# Side-chain chemistry at an antibody interface with a putative gamma-glutamylcyclotransferase

This site mixes charges of both signs with nonpolar side chains, on a surface built from loops, strands and a short helical stretch. A binder must cover the nonpolar groups without stranding a charge or pressing it against its like. The target is a putative gamma-glutamylcyclotransferase, and the binder is an antibody Fv. All structures here are models, so every effect on binding is a prediction.

Target sequence: MTHLFTYGSLMFEDVWNRLVKGNYLSQKATLNGYARRSVKEDEYPVIFQADELVEGVVYYDINEEDMVILDTFEGEYYERKEVELLVKDELIRACVYVLKEKHFDIIDPKPWSEALFATEGIKRFLANYKGFA

Starting Fv: VH: DVQLQESGPSLVKPSQTLSLTCSVTGDPITNRFWSWIRKFPGNRLEYMGYVSRRGRTSYNPSLKSRISITRDTSKNQYYLDLNSVTTEDTATYYCANDAGSYWGQGTLVTVSA VL: DIVLTQSPATLSVTPGNSVSLSCRASQSVEMYLHWYQQKSHESPRLLIKYTKILESGIPSRFSGSGSGTDFTLSINSVETEDFGMYFCQQIYTDAKTFGGGTKLEIK

In silico complex, binder last:
């Protein structure tokens, strides 16, 4: 019984469907109080606490087996935190993967572009990511 | 847990290359960005550059023509080379992770004829 | 090049009083501003990262605020162990410039 807010590669069906076994309803959502930024040398973004908004996708009612897969996919750089999301003017509790503070050295000040990831970055991401096996 | 230790010569002649080693324990150097920082007489700090978890580098533009940062993942070490030094390069040199949480104790390098 | 100007250069304070140290950037660095402490014969110690995030193990009497070009490090109820040099650093550009420092000393 876990809702998950996604804001980067997991928003894309080509990534999501390679990882999880179940089928989950999803909606657009907004996360307040976080900033999204590029990662130096990589295609995916990170978030951390700041006075900004992040637009993303919430997936509903993810089972425990798929949560373990997602935790493994996110790996050592992220931790899962509980947050409140805005979905169609309603507040919903969910989890989100946030960059661990000890790894803040990877943050690039440049904004992450969803559009560029969708067209070009996703190809490089899928070709290089080792966890799809 | 993570520990850093600088090593290298304490005296270098002008026009030579200053070369330092940072030995890292407690974490593989492929997991973080690692940097060099120096402190001049008079308490002025200067960021010099980093080597990334993938081995790529970024340098302070003021040093770009003279600096090289490299690494050896098998020894878990990374290195500073500063070419064509002058007496103005006399400083205490620190290695650190680029996020700033872990620092070596620093090593004083004097550039003198 | 971004210049960080720290003021005052020296700040004398009686233990138990509170102080604020200023760091001003010549152009916006957004939230990409760190604060370090350095005591004599020691390595720099990270206090505050990204303007206001307290580094693990740093006492809660330290706090940071500001954005863009104007930043403040606050120390509530200064203790004798707090005396030393304080530096701001911008991490917005590759130069990752440090400020000139503020010396905090006993009055």
């Amino acid at each position: 019984m876990t809702h998950l807010f996604t804001y980067g590669s997991l928003m894309f069906e080509d990534v999501w469907n390679r990882l999880v076994k179940g089928n989950y309803l999803s909606q657009k959502a907004t996360l307040n109080g976080y900033a999204r930024r590029s990662v130096k040398e990589d295609e995916y973004p990170v978030i951390f606490q700041a006075d900004e908004l992040v637009e993303g996708v919430v997936y509903y009612d993810i089972n425990e087996e798929d949560m373990v897969i997602l935790d493994t996919f996110e790996g050592e750089y992220y931790e899962r935190k509980e947050v409140e999301l805005l979905v169609k003017d309603e507040l919903i509790r969910a989890c989100v993967y946030v960059l661990k503070e000890k790894h803040f050295d990877i943050i690039d000040p440049k904004p992450w572009s969803e559009a560029l990831f969708a067209t070009e970055g996703i190809k490089r991401f899928l070709a290089n990511y080792k966890g799809f096996a | 847990d993570v520990q850093l230790q600088e090593s290298g010569p304490s005296l270098v002649k002008p026009s030579q290359t200053l070369s330092l080693t940072c030995s890292v324990t407690g974490d593989p150097i492929t997991n973080r960005f690692w940097s060099w920082i120096r402190k001049f007489p008079g308490n002025r700090l200067e960021y010099m550059g980093y080597v990334s978890r993938r081995g790529r580098t970024s340098y302070n533009p003021s040093l770009k023509s003279r600096i090289s940062i490299t690494r050896d993942t098998s020894k878990n070490q990374y290195y500073l080379d500063l070419n064509s030094v002058t007496t103005e390069d006399t400083a205490t040199y620190y290695c650190a992770n680029d996020a700033g949480s872990y620092w070596g104790q620093g090593t004083l390098v004097t550039v003198s004829a | 090049d971004i210049v960080l100007t720290q003021s005052p250069a020296t700040l004398s304070v009686t233990p138990g009083n509170s102080v604020s140290l200023s760091c001003r950037a010549s152009q916006s660095v957004e939230m990409y501003l760190h604060w370090y402490q350095q005591k004599s014969h020691e390595s720099p110690r990270l206090l505050i990262k990204y303007t206001k995030i307290l580094e693990s193990g740093i006492p809660s009497r330290f706090s940071g605020s500001g954005s863009g070009t104007d930043f403040t490090l606050s120390i509530n109820s200064v203790e004798t162990e707090d005396f030393g040099m304080y530096f701001c650093q911008q991490i917005y550009t590759d130069a990752k410039t440090f400020g000139g420092g503020t010396k905090l000393e006993i009055k």

Numbering is sequential along each chain. Binder residues are marked heavy or light, and each mutant is compared with the parent sequence, the best design up to that point.

## Light-chain loops facing Lys40 and Arg37

Light K96Y, in CDR-L3, has a negative predicted effect. Light Lys96 lies near the like charge of target Lys40, whereas the tyrosine hydrogen-bonds to that residue, and light Asp94 gains a salt bridge to it as well. These changes look favorable and do not explain the result. The lysine stays.

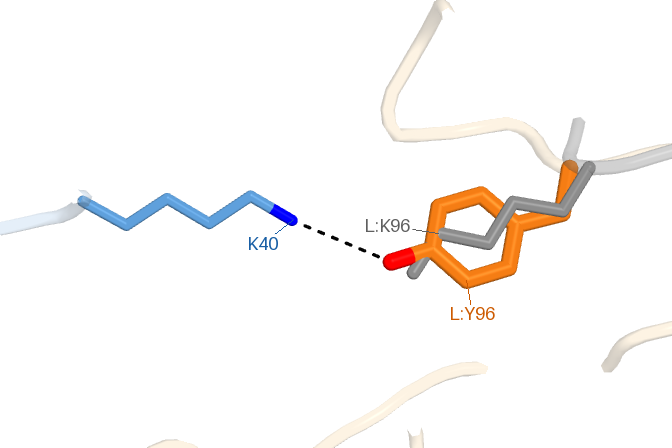
Light K96Y beside target Lys40, with the old side chain in gray, the new one in orange and the target's residues in blue. Only one of the repeated predictions is pictured each time, with dashes for its possible hydrogen bonds; the discussion ignores those that don't recur across predictions.

For light Y32Q, in CDR-L1, the predicted effect is strongly negative. Light Tyr32 hydrogen-bonds to target Arg37 and rests against Pro109, but the glutamine mutant cannot be placed reliably on the target. Glutamine can still form hydrogen bonds, so the more likely loss is the broad ring surface. The parent sequence is kept.

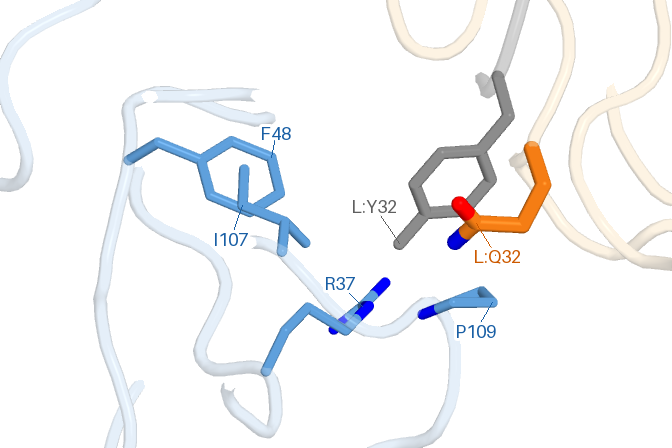
Light Y32Q with target Arg37, Phe48, Ile107 and Pro109.

## The charged rim

Heavy S52D, in CDR-H2, also gives a strongly negative predicted effect. Heavy Ser52 hydrogen-bonds to target Glu41, and with aspartate there the model settles on no dependable binding mode. Replacing a neutral donor with a carboxylate beside another carboxylate probably causes repulsion, and the serine is retained.

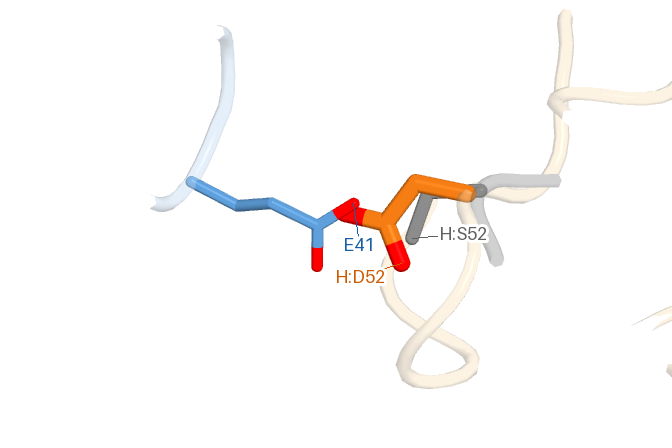
Heavy S52D next to target Glu41.

With heavy R32Q/heavy R56N/light E30W, the predicted effect is negative and large. In the parent sequence, heavy Arg32 of CDR-H1 hydrogen-bonds to the backbone of target Lys102, despite their like charges. Heavy Arg56 of CDR-H2 lies against target Glu41, and light Glu30 of CDR-L1 forms a salt bridge with target Arg37. The mutant's placement is too uncertain to read new contacts from it. Lost charge pairing may contribute, but no single replacement can be blamed, and none is kept.

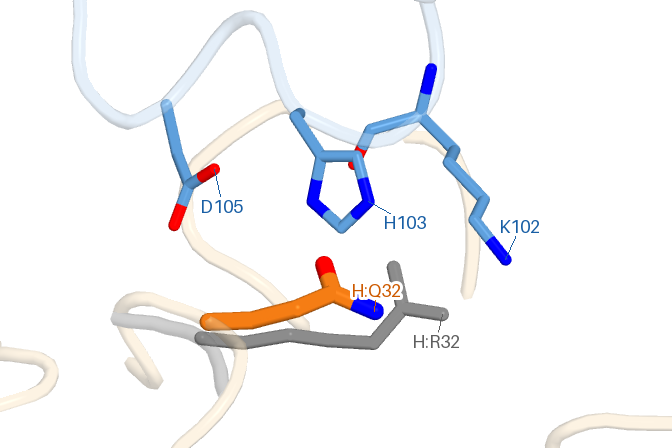
Heavy R32Q with target Lys102, His103 and Asp105.

## The CDR3 loops

The predicted effect of light I91S, in CDR-L3, is positive. Both isoleucine and serine only graze target Pro109, so direct contact does not account for the gain. Elsewhere, heavy Arg56 forms a salt bridge with target Glu41 and light Asp94 with target Lys40, while heavy Arg53 loses its hydrogen bond to target Tyr44. The smaller side chain may let neighboring loops settle differently. This mutant becomes the parent sequence.

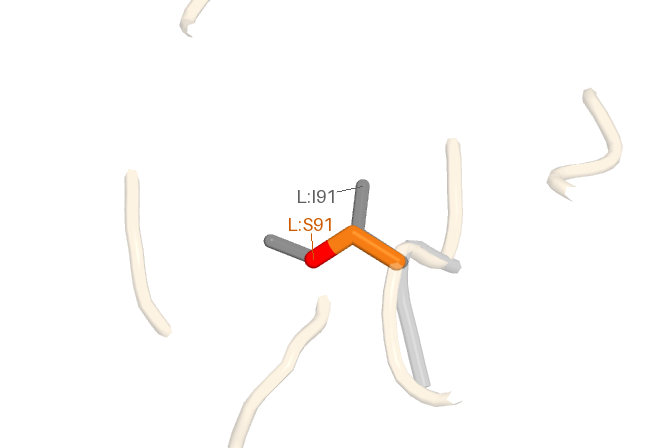
Light I91S, with no target residue close enough to be drawn.

Heavy A99V, in CDR-H3, has a positive predicted effect and is carried forward. Alanine contacts target Asp105 alone, whereas valine also reaches Phe104 in the same helix. The bond from heavy Arg53 to target Tyr44 returns too. The branched nonpolar side chain plausibly fills space beside the phenyl ring that a methyl group leaves open.

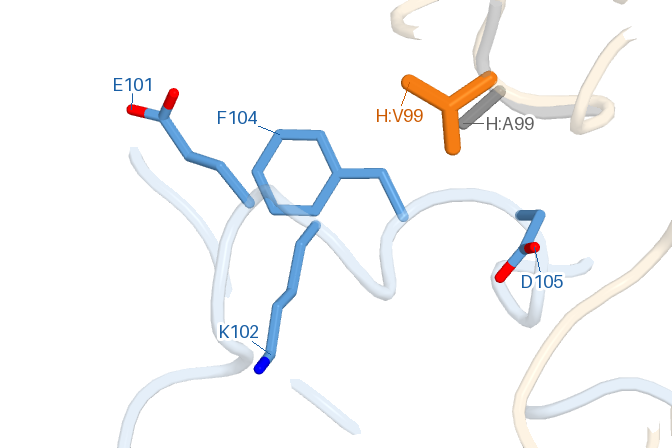
Heavy A99V among target Glu101, Lys102, Phe104 and Asp105.

## The target helix and the surface around Phe48

Combining heavy R53K/light M31S/light Y32F yields a positive predicted effect. Heavy Arg53, in CDR-H2, forms a salt bridge with target Asp42, hydrogen-bonds to Tyr44 and Tyr77, and lies against Tyr77 and Ile106. Lysine keeps the Tyr77 contacts but otherwise turns to target His103 for a hydrogen bond and Asp105 for a salt bridge.

In CDR-L1, light Ser31 largely gives up the methionine's packing against target Phe48 and Ala50. Light Phe32 lacks the tyrosine's hydrogen bond to target Arg37, yet its ring now packs against Arg37, Phe48 and Ile107 as well as Pro109. Light Lys52 gains contact with target Ala50, while heavy Asn31 and Arg32 lose hydrogen bonds and light Asp94 loses its salt bridge. Broader nonpolar contact and the new charge pair may outweigh these losses, though the credit cannot be divided. All three replacements enter the parent sequence.

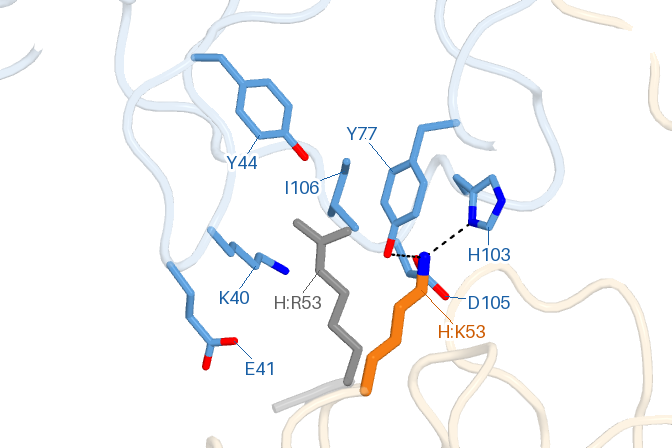
Heavy R53K with target Tyr44, Tyr77, His103, Asp105 and Ile106.

Heavy K53R/heavy V99P/light Y50K produces a strongly negative predicted effect. The restored heavy Arg53 pairs with target Asp42 in place of Asp105. Heavy Pro99 still touches target Phe104 but no longer Asp105. In CDR-L2, light Lys50 keeps the tyrosine's contacts with target Phe48 and Phe104 but loses Ile107. Hydrogen bonds regained elsewhere do not compensate. Weaker engagement of Asp105 and a charge on a nonpolar surface are both plausible causes, and the mutant is set aside.

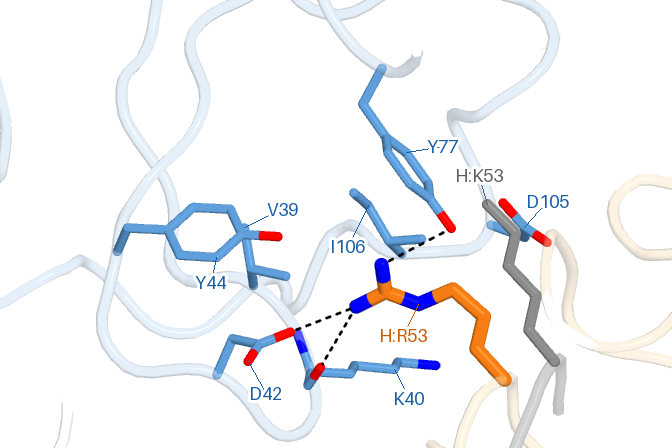
Heavy K53R with target Lys40, Asp42, Tyr77, Asp105 and Ile106.

For heavy Y50F/heavy V99N/light K96E, the predicted effect is again sharply negative. Heavy position 50, in CDR-H2, only brushes target Lys40 with either ring. Heavy Asn99 keeps the contact with target Asp105 but loses Phe104. Light Glu96 removes the like charge near target Lys40 without forming any stable contact of its own. The loss at Phe104 fits the earlier advantage of valine over alanine, but is not isolated here. The parent sequence stands.

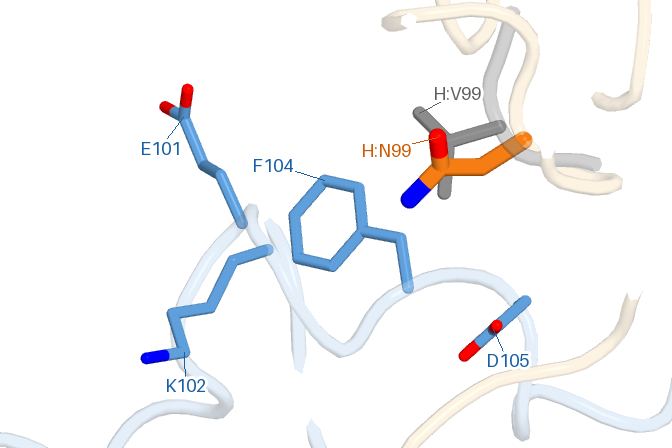
Heavy V99N near target Glu101, Lys102, Phe104 and Asp105.

A large negative predicted effect follows from heavy R32K/heavy K53R/light F32Y. Heavy Lys32 lies against target Lys102 much as the arginine does. Heavy Arg53 again trades target Asp105 and His103 for Asp42 and Ile106. Light Tyr32 regains its hydrogen bond to target Arg37 but leaves Phe48 and Ile107, and light Tyr50 also loses Phe48. The result supports the lysine and phenylalanine as a pair, although heavy R32K may contribute. Nothing is carried forward.

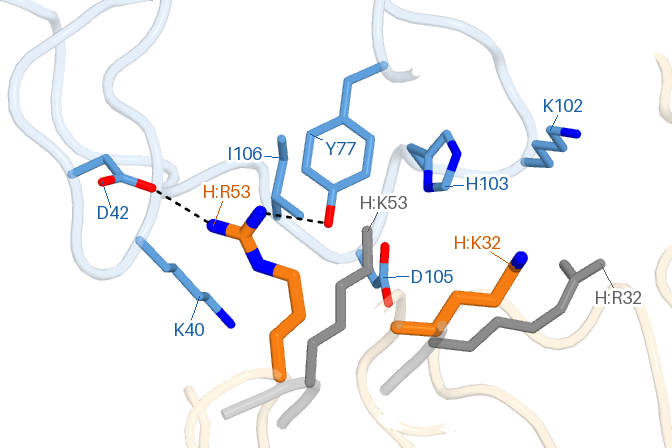
Heavy K53R and heavy R32K with target Asp42, Tyr77, Lys102, His103 and Asp105.

Light F32I/I53A/S91L has a strongly negative predicted effect. Of the phenylalanine's target partners, light Ile32 retains only Pro109. In CDR-L2, light Ala53 all but loses the isoleucine's packing against target Gln49 and Phe104. Light Leu91, like serine, scarcely reaches target Pro109. Heavy Asp98 gains a salt bridge to target Lys40, but the thinner nonpolar cover probably matters more. These replacements are dropped.

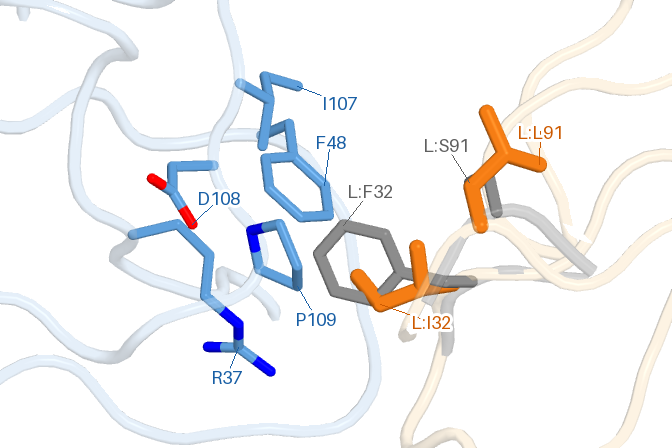
Light F32I and light S91L with target Arg37, Phe48, Ile107 and Pro109.

On its own, light F32H gives a negative predicted effect. Histidine hydrogen-bonds to target Arg37 and packs against it and Pro109, but loses Phe48 and Ile107. Light Glu30 also comes near the like charge of target Glu52. As with tyrosine, a polar ring bonds to the arginine and misses the nonpolar residues, which suggests that the packing is worth more than the bond. Phenylalanine remains.

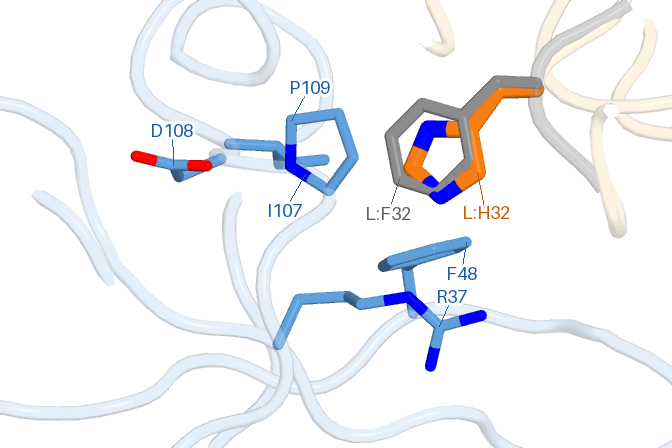
Light F32H with target Arg37, Phe48, Ile107 and Pro109.

## The heavy-chain edge

The predicted effect of heavy N31G, in CDR-H1, is neutral. Asparagine and glycine both make only glancing contact with target His103, so there is apparently little to lose. The parent sequence is unchanged.

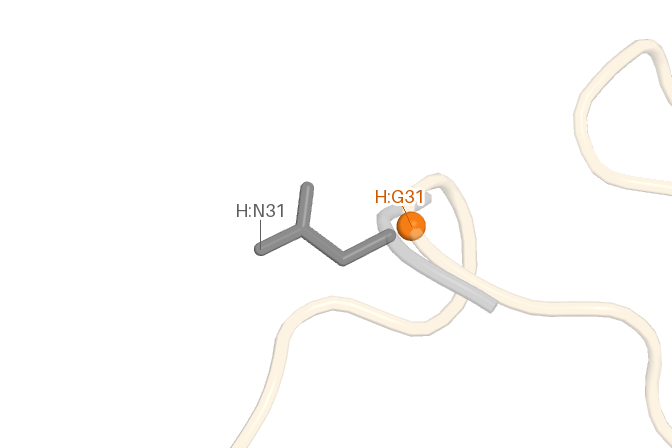
Heavy N31G, with no target residue near enough to be shown.

Heavy R54W, in CDR-H2, is likewise neutral in its predicted effect. Arginine forms a salt bridge with target Asp42, packs against Glu41 and hydrogen-bonds to its backbone. Tryptophan gives up the polar bonds and lies across target Lys40, Glu41 and Ile106. The added packing seems to offset the loss, and the arginine is kept.

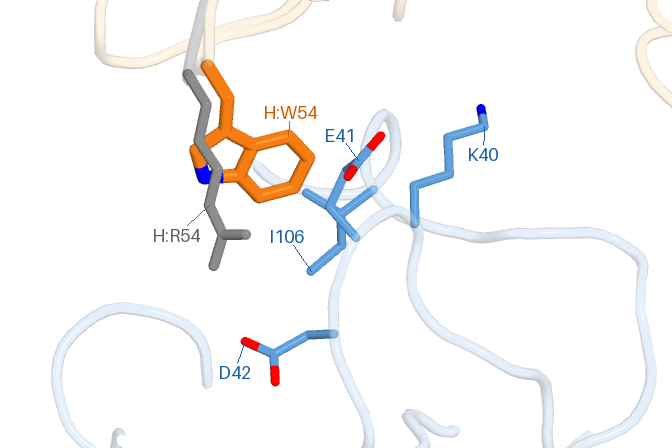
Heavy R54W with target Lys40, Glu41, Asp42 and Ile106.

## The interface as a whole

The best design carries heavy R53K/A99V and light M31S/Y32F/I91S. Its predicted binding is far better than that of the starting Fv, and its interface is modeled with confidence.

Final Fv: VH: DVQLQESGPSLVKPSQTLSLTCSVTGDPITNRFWSWIRKFPGNRLEYMGYVSKRGRTSYNPSLKSRISITRDTSKNQYYLDLNSVTTEDTATYYCANDVGSYWGQGTLVTVSA VL: DIVLTQSPATLSVTPGNSVSLSCRASQSVESFLHWYQQKSHESPRLLIKYTKILESGIPSRFSGSGSGTDFTLSINSVETEDFGMYFCQQSYTDAKTFGGGTKLEIK

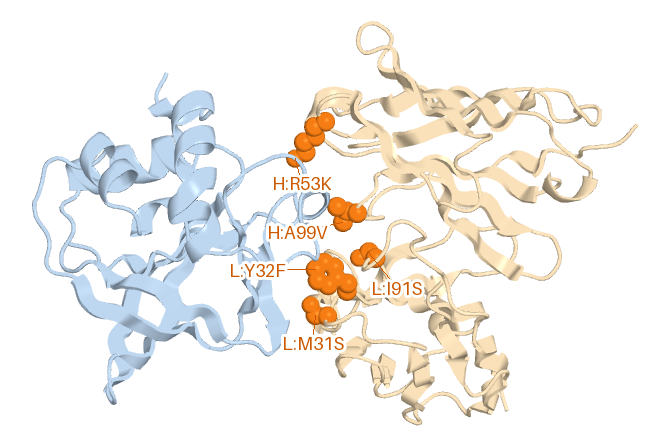
The whole final complex, with the target in pale blue, the binder in pale orange and side chains that differ from the start as orange spheres.

The predictions favor nonpolar cover over target Phe48, Phe104, Ile107 and Pro109. Phenylalanine suits light 32 and valine suits heavy 99, with light Tyr50, Ile53 and Tyr92 completing the cover. Heavy Phe33, never varied, lies against target Lys40, Asp105 and Ile106. Serine is preferred to isoleucine at light 91, apparently for indirect reasons.

Around this core, the favored design pairs heavy Lys53 with target Asp105, light Glu30 with target Arg37, light Lys49 with target Glu101 and light Lys52 with target Asp51. Support for heavy Lys53 and light Ser31 comes only from combined replacements. Heavy 31 tolerates glycine, and heavy 54 tolerates tryptophan.

The predictions disfavor an acid at heavy 52, a polar or non-aromatic side chain at light 32 and, less certainly, proline or asparagine at heavy 99. They also warn against assuming that an extra hydrogen bond or the removal of a like charge will help, since tyrosine at light 96 offers both and still fares worse than lysine.